Side-chain replacements in an antibody Fv against thioredoxin

The target was thioredoxin: MRELTLYNEDNFREIERHEGVAVVRFSAPWCPPCQMSEDIFNHFAEQIESDIKVGKVNVDLAPVLTTKYEIWGMPSVLMFKDGQLVQRIPGVKSAGFYQQALLELKKGQ

The starting Fv, with VH and VL each numbered sequentially, was: VH: QVQLVQSGAEVKKPGASVKVSCKASGYTSSEDPMHWVRQAPGQGLEWMGYIHPEVGITKYHQNFKDRVTMTRDTSISTAYMELSRLRSDDTAVYYCARTTTYYIPPGRYEYWGQGTTVTVSS VL: DIVMSQSPSSLSASVGDRVTITCKSSQSLKVSGSSRQWLAWYQQKPGKSPKLLIYWASTRASGVPDRFSGSGSGTDFTLTISSLQPEDFATYYCQQSNGIWTFGQGTKLEIK

Predicted complex (target, then binder):
């Protein structure tokens, strides 16, 4: 099991300054779809390259990030390239959906 | 403006199966599961399980897990609950319900279907 | 399974009365890592679908009158109607939503 970094306003700059790809899941412990789909995302995260930053944000503990990135629904997966948000994936998706989104991000270099 | 519309009332004999549909109209979120709840005459609410329409993940209450099947057809925004090997104590109103949660500002909206009466009698 | 117990099972009151209904869960409903709780209250009138009144123990759902309030924490929760109106006669259910849904057995509120 891959443990995911927990991001908040204190350390999210690691994502925003990262040269490369990062994938961040916004969720809450009180969010039933988040509970239901956590294993899907964890499975996806285990299958991606180790130089890709992968982490999570608890929206209750990071209200500024949640507002900044306009998180309307949960879970939401955001993909960054060189510190810039390039993919926004709201809702519960399959691991294959996330894998495909990551491939499209890499192609649009 | 979200509305859940269920299929009509059914009369079944013991041993048969019933399949109730629940169609969502209006905007619905891709993260929200569809729950199924039943209520026997004069009784309380009994949760049966859920299905997540986007990915098809299900969870069933232990009392139903060997007899219930929940499915969906995303192309027509419809969820289904099928209960097999019906008994007279399965006579109830069957509801679908869906929750949408917003986070800016935080809030929860919940929508219920109108209910489908299923009568099981010999 | 989490057991949800409501008290009283039924209750009669007059218009204008303050009414309280209690709900106890067999396990804490506090959400780990959050100040929120897995507790909701529903109102159901005869022949109608349940209506969400309160979620996260104390947050009123959209369109719910101010006379409805929820309180409590952990395992002990209360729904209060501060000034009972004729349209408030109904059955009220508490519900926990951690992973699965579990309803209390209901409290029937009758107008005297």
């Amino acid at each position: 099991m891959r443990e995911l970094t927990l991001y908040n306003e204190d350390n999210f700059r690691e994502i925003e300054r990262h040269e490369g790809v990062a994938v961040v899941r916004f969720s809450a412990p009180w969010c039933p779809p988040c509970q239901m789909s956590e294993d899907i995302f964890n499975h996806f995260a285990e299958q991606i390259e180790s130089d890709i930053k992968v982490g999570k944000v608890n929206v209750d503990l990071a209200p500024v990030l949640t507002t900044k990135y306009e998180i309307w629904g949960m879970p939401s997966v955001l993909m960054f390239k060189d510190g810039q948000l390039v993919q926004r994936i709201p809702g519960v998706k399959s691991a294959g959906f996330y894998q495909q989104a990551l491939l499209e991000l890499k192609k649009g270099q | 403006q979200v509305q859940l519309v269920q299929s009509g009332a059914e009369v079944k004999k013991p041993g048969a199966s019933v399949k109730v549909s629940c169609k969502a109209s209006g905007y619905t979120s891709s993260e929200d599961p569809m729950h199924w709840v039943r209520q026997a005459p004069g009784q309380g609410l009994e949760w049966m399980g859920y299905i997540h329409p986007e990915v098809g993940i299900t969870k069933y209450h232990q009392n139903f897990k060997d007899r219930v099947t929940m499915t969906r057809d995303t192309s027509i925004s419809t969820a289904y609950m099928e209960l097999s090997r019906l008994r007279s104590d399965d006579t109830a109103v069957y509801y679908c319900a869906r929750t949408t949660t917003y986070y800016i500002p935080p809030g929860r909206y919940e929508y219920w279907g109108q209910g489908t009466t299923v009568t099981v009698s010999s | 399974d989490i057991v949800m117990s409501q008290s009283p099972s039924s209750l009669s009151a007059s218009v204008g009365d303050r009414v309280t209904i209690t709900c106890k869960s067999s396990q804490s409903l506090k959400v780990s890592g959050s100040s929120r709780q897995w507790l909701a209250w529903y109102q159901q009138k005869p022949g109608k679908s349940p209506k969400l009144l309160i979620y996260w123990a104390s947050t009123r759902a959209s369109g719910v009158p101010d006379r409805f309030s929820g309180s409590g924490s952990g395992t002990d929760f209360t729904l209060t109607i501060s000034s009972l109106q004729p349209e408030d006669f109904a059955t009220y259910y508490c519900q926990q939503s951690n992973g699965i849904w579990t309803f209390g057995q209901g409290t029937k509120l009758e107008i005297k």

All structures and outcomes described here were predicted by computation, and none was measured in an experiment.

The first variant changed P to F at VH position 33, R to K at VL position 36 and G to E at VL position 99. Predicted binding improved, and this became the parent sequence. The proline had rested against target M36 alone, whereas the phenylalanine also reached target P32 and P33, a nonpolar patch that plausibly suited an aromatic ring. VL K36 stayed against target W30 without the arginine's salt bridge to target D60, and VL E99 lost the glycine's backbone hydrogen bond to target Q35. The added packing may have outweighed these losses, although no replacement was tested alone.

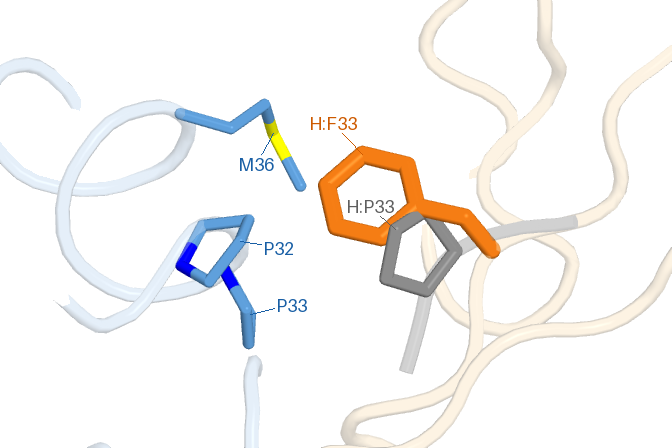
P to F at VH position 33 is shown with target P32, P33 and M36, with the old side chain gray, the new one orange and target residues blue. Here and below, any dashes link polar atoms that lie close in one sampled model; the text follows the consensus of the predictions, so the two can differ.

The second variant altered VL only: G to D at position 33, Q to N at position 37 and S to N at position 97. These replacements reduced predicted binding and were dropped. VL D33 still grazed target P29 but no longer target N58, and the other two positions made no lasting contact before or after. VL W38 lost its packing against target Q35, so the cost may have been indirect.

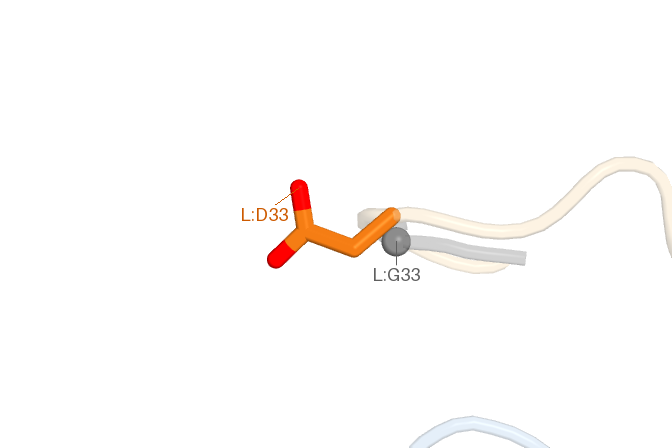
G to D at VL position 33 is shown, with no target residue near enough to draw.

Next came E to N at VH position 31, F to L at VH position 33 and E to L at VL position 99. Predicted binding was reduced, leaving the parent sequence in place. VH N31 settled against target G73, and VL L99 against target P32, Q35 and M36, where both glutamates had made only glancing contacts. VH L33, however, lost target M36, perhaps because leucine could not span the patch as the ring had.

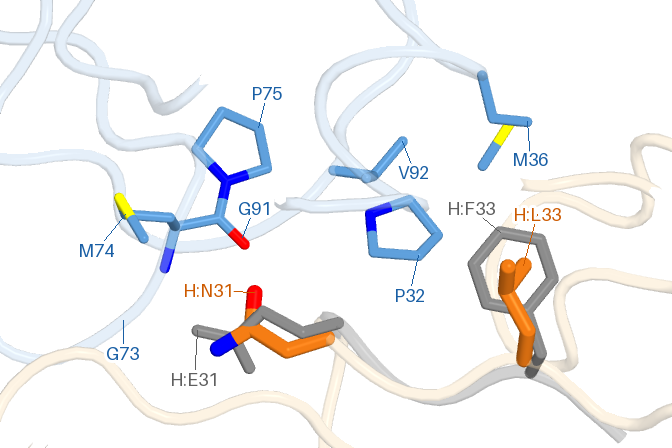
F to L at VH position 33 and E to N at VH position 31 are shown with target residues including P32, M36 and G73.

Replacing E with M at VH position 54 and S with Y at VL position 32 sharply reduced predicted binding, and neither change was kept. In the parent sequence, VH E54 formed a salt bridge with target K93, and VL S32 brushed target P29. Lost charge pairing or crowding by the tyrosine could have been responsible, but the variant could not be placed reliably on the target, so its contacts were unknown.

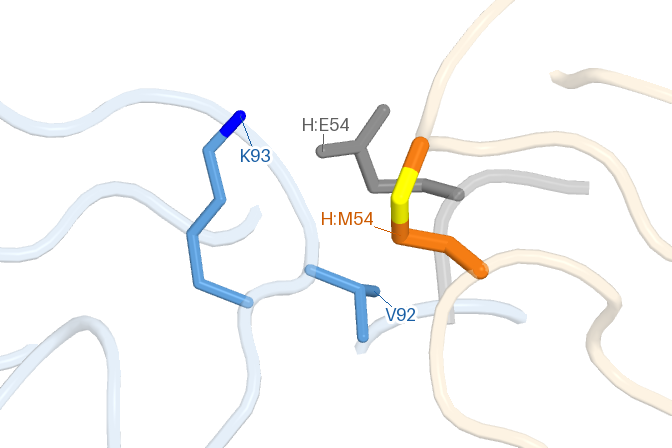
E to M at VH position 54 is shown with target V92 and K93.

The fifth variant combined S to G at VH position 30 with F to L at VH position 33. It was set aside with reduced predicted binding. The glycine gave up the serine's contact with target G91, and the leucine held target P32 but lost P33 and M36. New hydrogen bonds from VL to target N58 and D60 did not compensate. Both leucine variants thus pointed toward a preference for the larger ring, though each carried other replacements.

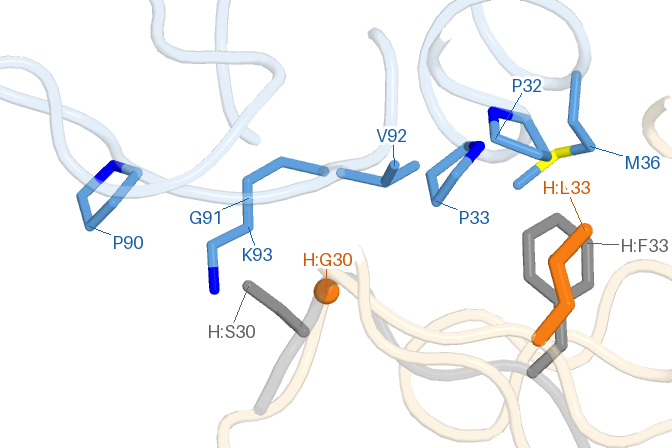
F to L at VH position 33 and S to G at VH position 30 are shown with target residues including P32, P33, M36 and G91.

With K to L at VL position 30 and G to D at VL position 33, predicted binding was greatly reduced, and the parent sequence stood. VL K30 had made no stable contact, and VL G33 had only skimmed target P29 and N58. The variant gave no dependable bound structure, so contacts could not explain the loss.

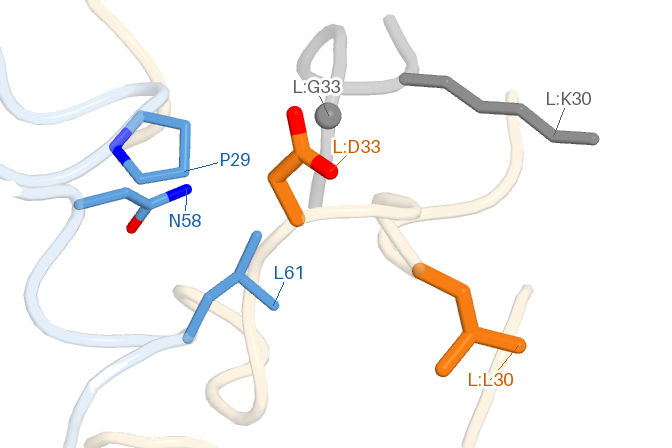
G to D at VL position 33 and K to L at VL position 30 are shown with target P29, N58 and L61.

The seventh variant paired P to G at VH position 106 with G to D at VL position 33. Predicted binding improved, and both were carried forward. VH G106 lost the proline's faint contact with target W30, and VL D33 merely grazed target P29, but the Fv shifted on the target. VH F33 exchanged target P32 for V92, VH H52 moved from target M36 to I40, and VH E54 traded its salt bridge for packing against target S94. Because the aspartate had also appeared in two poorer variants, one possibility was that a flexible glycine let CDR-H3 settle differently.

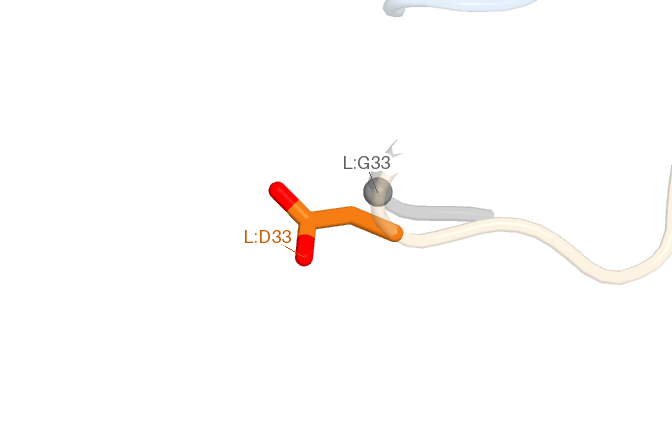
G to D at VL position 33 is shown, with no target residue within drawing range.

Changing G to I at VH position 107 and Q to N at VL position 37 improved predicted binding, giving a new parent sequence. Neither position touched the target steadily before or after, so direct contacts offered no explanation. A branched isoleucine restricts the backbone more than glycine does and might have steadied CDR-H3, but its effect could not be separated from that of the asparagine.

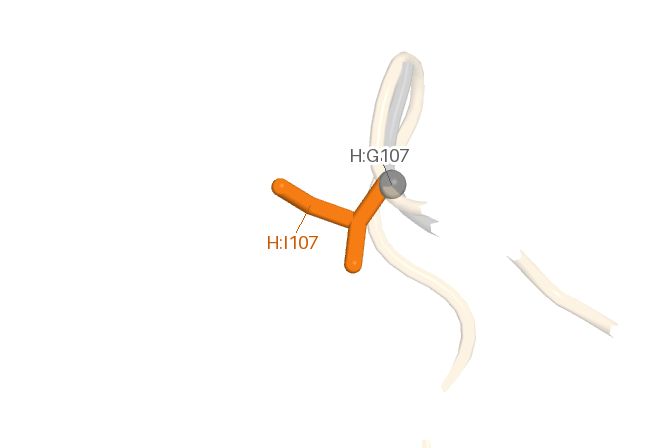
G to I at VH position 107 is shown, with no target residue close enough to appear.

The ninth variant changed F to P at VH position 33 and D to G at VL position 33, restoring the starting residues. A large reduction in predicted binding followed, and both were discarded. The proline kept target M36 but lost target P33 and V92, while the VL position only exchanged faint contacts. VH T101 also lost the backbone hydrogen bond it made with target V92 in the parent sequence, and VH Y102 lost its hydrogen bond to the backbone of target G73. The ring may therefore have helped position CDR-H3 as well as covering nonpolar surface.

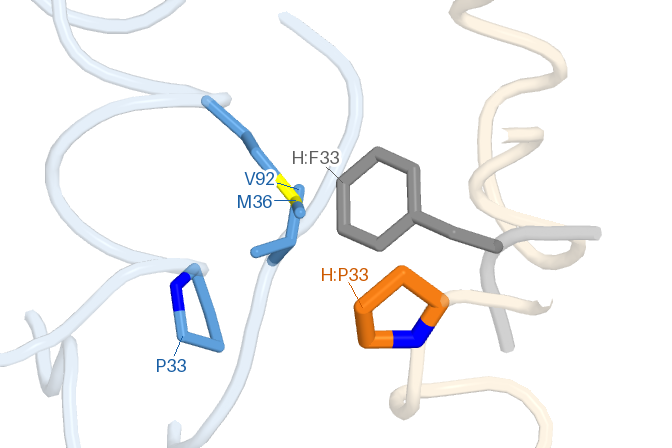
F to P at VH position 33 is shown with target P33, M36 and V92.

Two VH replacements followed, E to D at position 54 and T to Y at position 101. They strongly reduced predicted binding and were not retained. By this stage VH E54 had no steady contact, and the aspartate gained none. The tyrosine lay against target P32 and P33, abandoning the threonine's packing and backbone hydrogen bond with target V92. The Fv moved, and VH Y102 lost target G73 and M74. Although tyrosine has the same backbone groups as threonine, its bulk probably pushed them out of register.

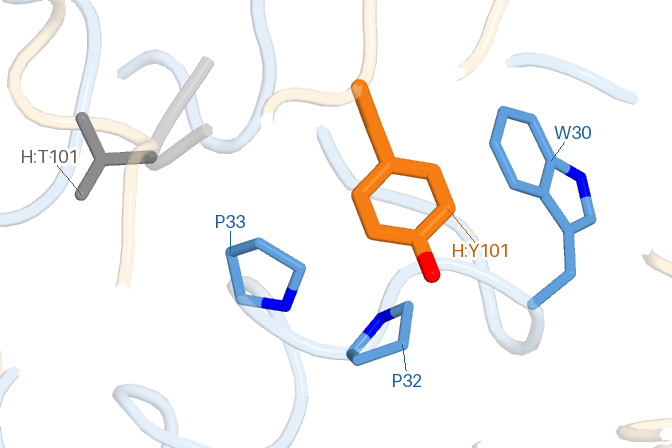
T to Y at VH position 101 is shown with target W30, P32 and P33, with the parent overlaid on the new pose.

The eleventh variant carried Y to E at VH position 102 and K to Y at VL position 36. Its predicted binding was much reduced, so the parent sequence remained. VH Y102 had hydrogen-bonded to the backbone of target G73 and covered target G73, M74, P90 and G91, while VL K36 had leaned on target W30. No trustworthy arrangement emerged for the variant. A charged glutamate seemed a poor match for that uncharged surface, though the VL tyrosine could also have interfered.

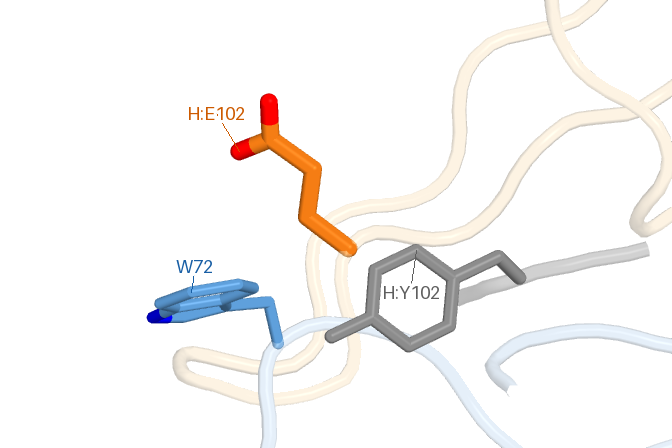
Y to E at VH position 102 is shown with target W72, with the parent overlaid on the new pose.

Replacing E with Q at VH position 54 and N with D at VL position 98 left predicted binding essentially unchanged, and the parent sequence was kept. VH Q54 picked up a contact with target S94 that the glutamate lacked. VL D98 preserved the hydrogen bond to target Q35, consistent with asparagine and aspartate being similarly sized acceptors.

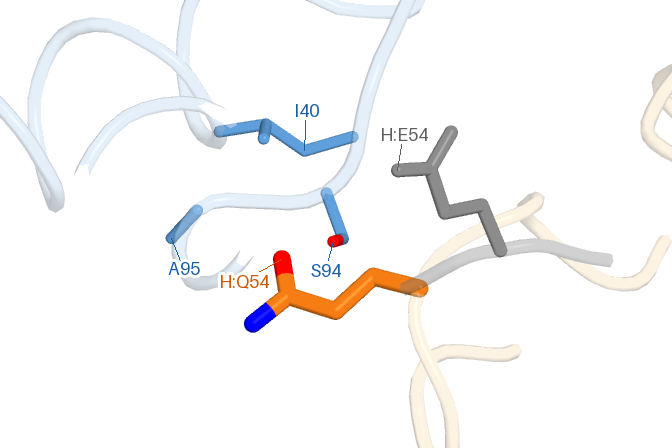
E to Q at VH position 54 is shown with target I40, S94 and A95, with the parent overlaid on the new pose.

The next variant changed W to L at VL position 56 and E to Q at VL position 99. Predicted binding stayed about level, and neither was adopted. The leucine still lay against target W30 but lacked the tryptophan's hydrogen bond to that residue's backbone. VL Q99 kept the backbone hydrogen bond that E99 by now made to target Q35 and added packing there. Either both changes mattered little or they offset each other.

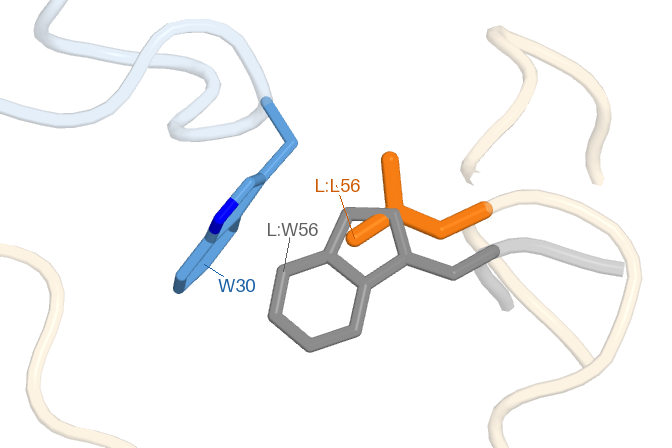
W to L at VL position 56 is shown with target W30.

The fourteenth variant combined Y to K at VH position 102, S to G at VL position 32 and N to P at VL position 98. Predicted binding was severely reduced, and the variant was dropped. The lysine held none of the tyrosine's contacts, the Fv shifted, and VH F33 and T101 both lost target V92. VL P98 rested on target P32 and Q35 without the former hydrogen bond, and VL G32 lost a light touch on target P29. Both charged replacements of VH Y102 had now accompanied large losses, suggesting that its ring and hydroxyl were important.

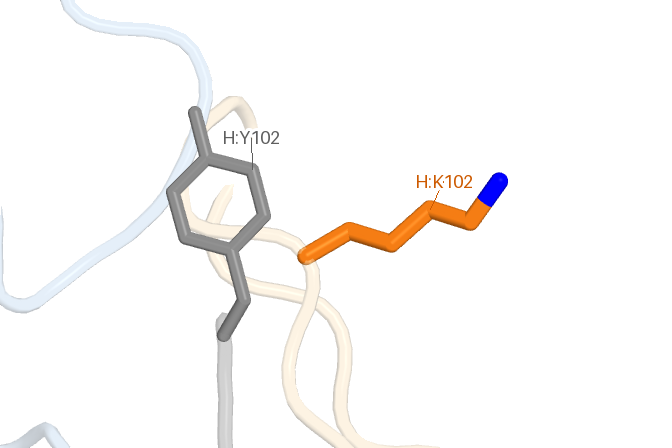
Y to K at VH position 102 is shown with the parent overlaid on the new pose and no target residue near enough to draw.

Another variant changed Y to L at VH position 103 and E to T at VL position 99. This greatly reduced predicted binding, and neither was kept. VH Y103 had lain against target W30 and P33 and paired its backbone with target M74. The leucine touched a broader surface, including target V59, T66 and I71, but paired with target W72 instead. VL T99 traded the hydrogen bond to target Q35 for contact with target P32. The Fv shifted and VH T101 lost its bond to target V92, suggesting that backbone register mattered more than added packing.

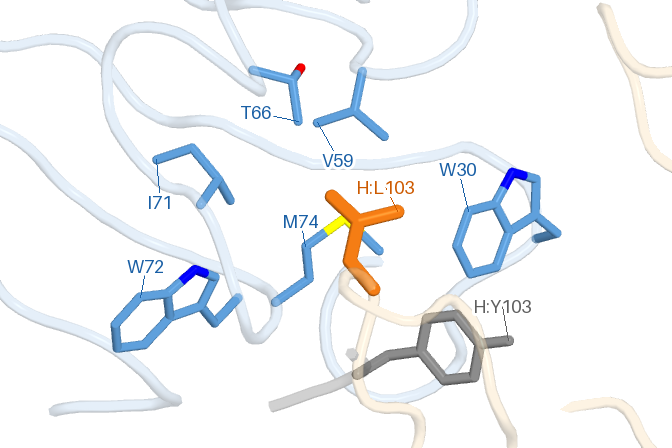
Y to L at VH position 103 is shown with target W30, V59, T66, I71, W72 and M74, with the parent overlaid on the new pose.

The best design overall was the eighth variant, whose predicted binding was greatly improved over the start and whose interface was modelled with confidence. It carried VH F33, G106 and I107, together with VL D33, K36, N37 and E99.

Its sequence was: VH: QVQLVQSGAEVKKPGASVKVSCKASGYTSSEDFMHWVRQAPGQGLEWMGYIHPEVGITKYHQNFKDRVTMTRDTSISTAYMELSRLRSDDTAVYYCARTTTYYIPGIRYEYWGQGTTVTVSS VL: DIVMSQSPSSLSASVGDRVTITCKSSQSLKVSDSSKNWLAWYQQKPGKSPKLLIYWASTRASGVPDRFSGSGSGTDFTLTISSLQPEDFATYYCQQSNEIWTFGQGTKLEIK

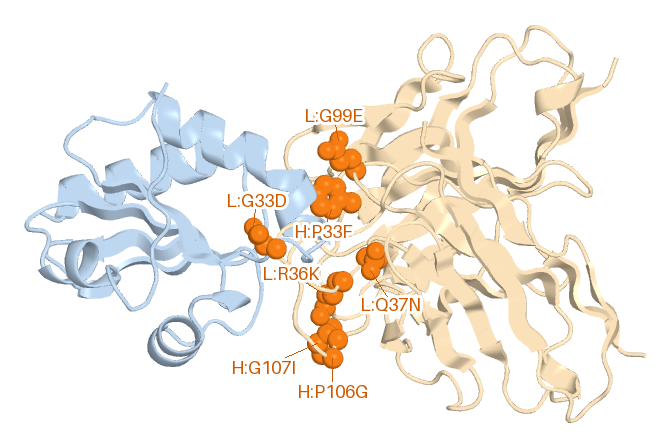
The whole final complex is shown with thioredoxin pale blue, the Fv pale orange and side chains that differ from the start as orange spheres.

The predictions favored a binder whose CDR-H3 hydrogen-bonded to the target backbone: a compact threonine at VH 101 against target V92, and tyrosines at VH 102 and 103 against target G73 and M74. They also favored an aromatic ring at VH 33 over target P33, M36 and V92, with VH Y50 and I57 covering target M36 and I40. VL V31, K36, W38 and W56 supplied packing around target W30, while VL 98 and 99 hydrogen-bonded to target Q35 and tolerated similar polar residues. Salt bridges to target D60 and K93 appeared dispensable. Since replacements always came in groups, these preferences remained inferences, but the predictions argued against a smaller side chain at VH 33, bulk at VH 101, charge at VH 102 and leucine at VH 103, even where new contacts were gained.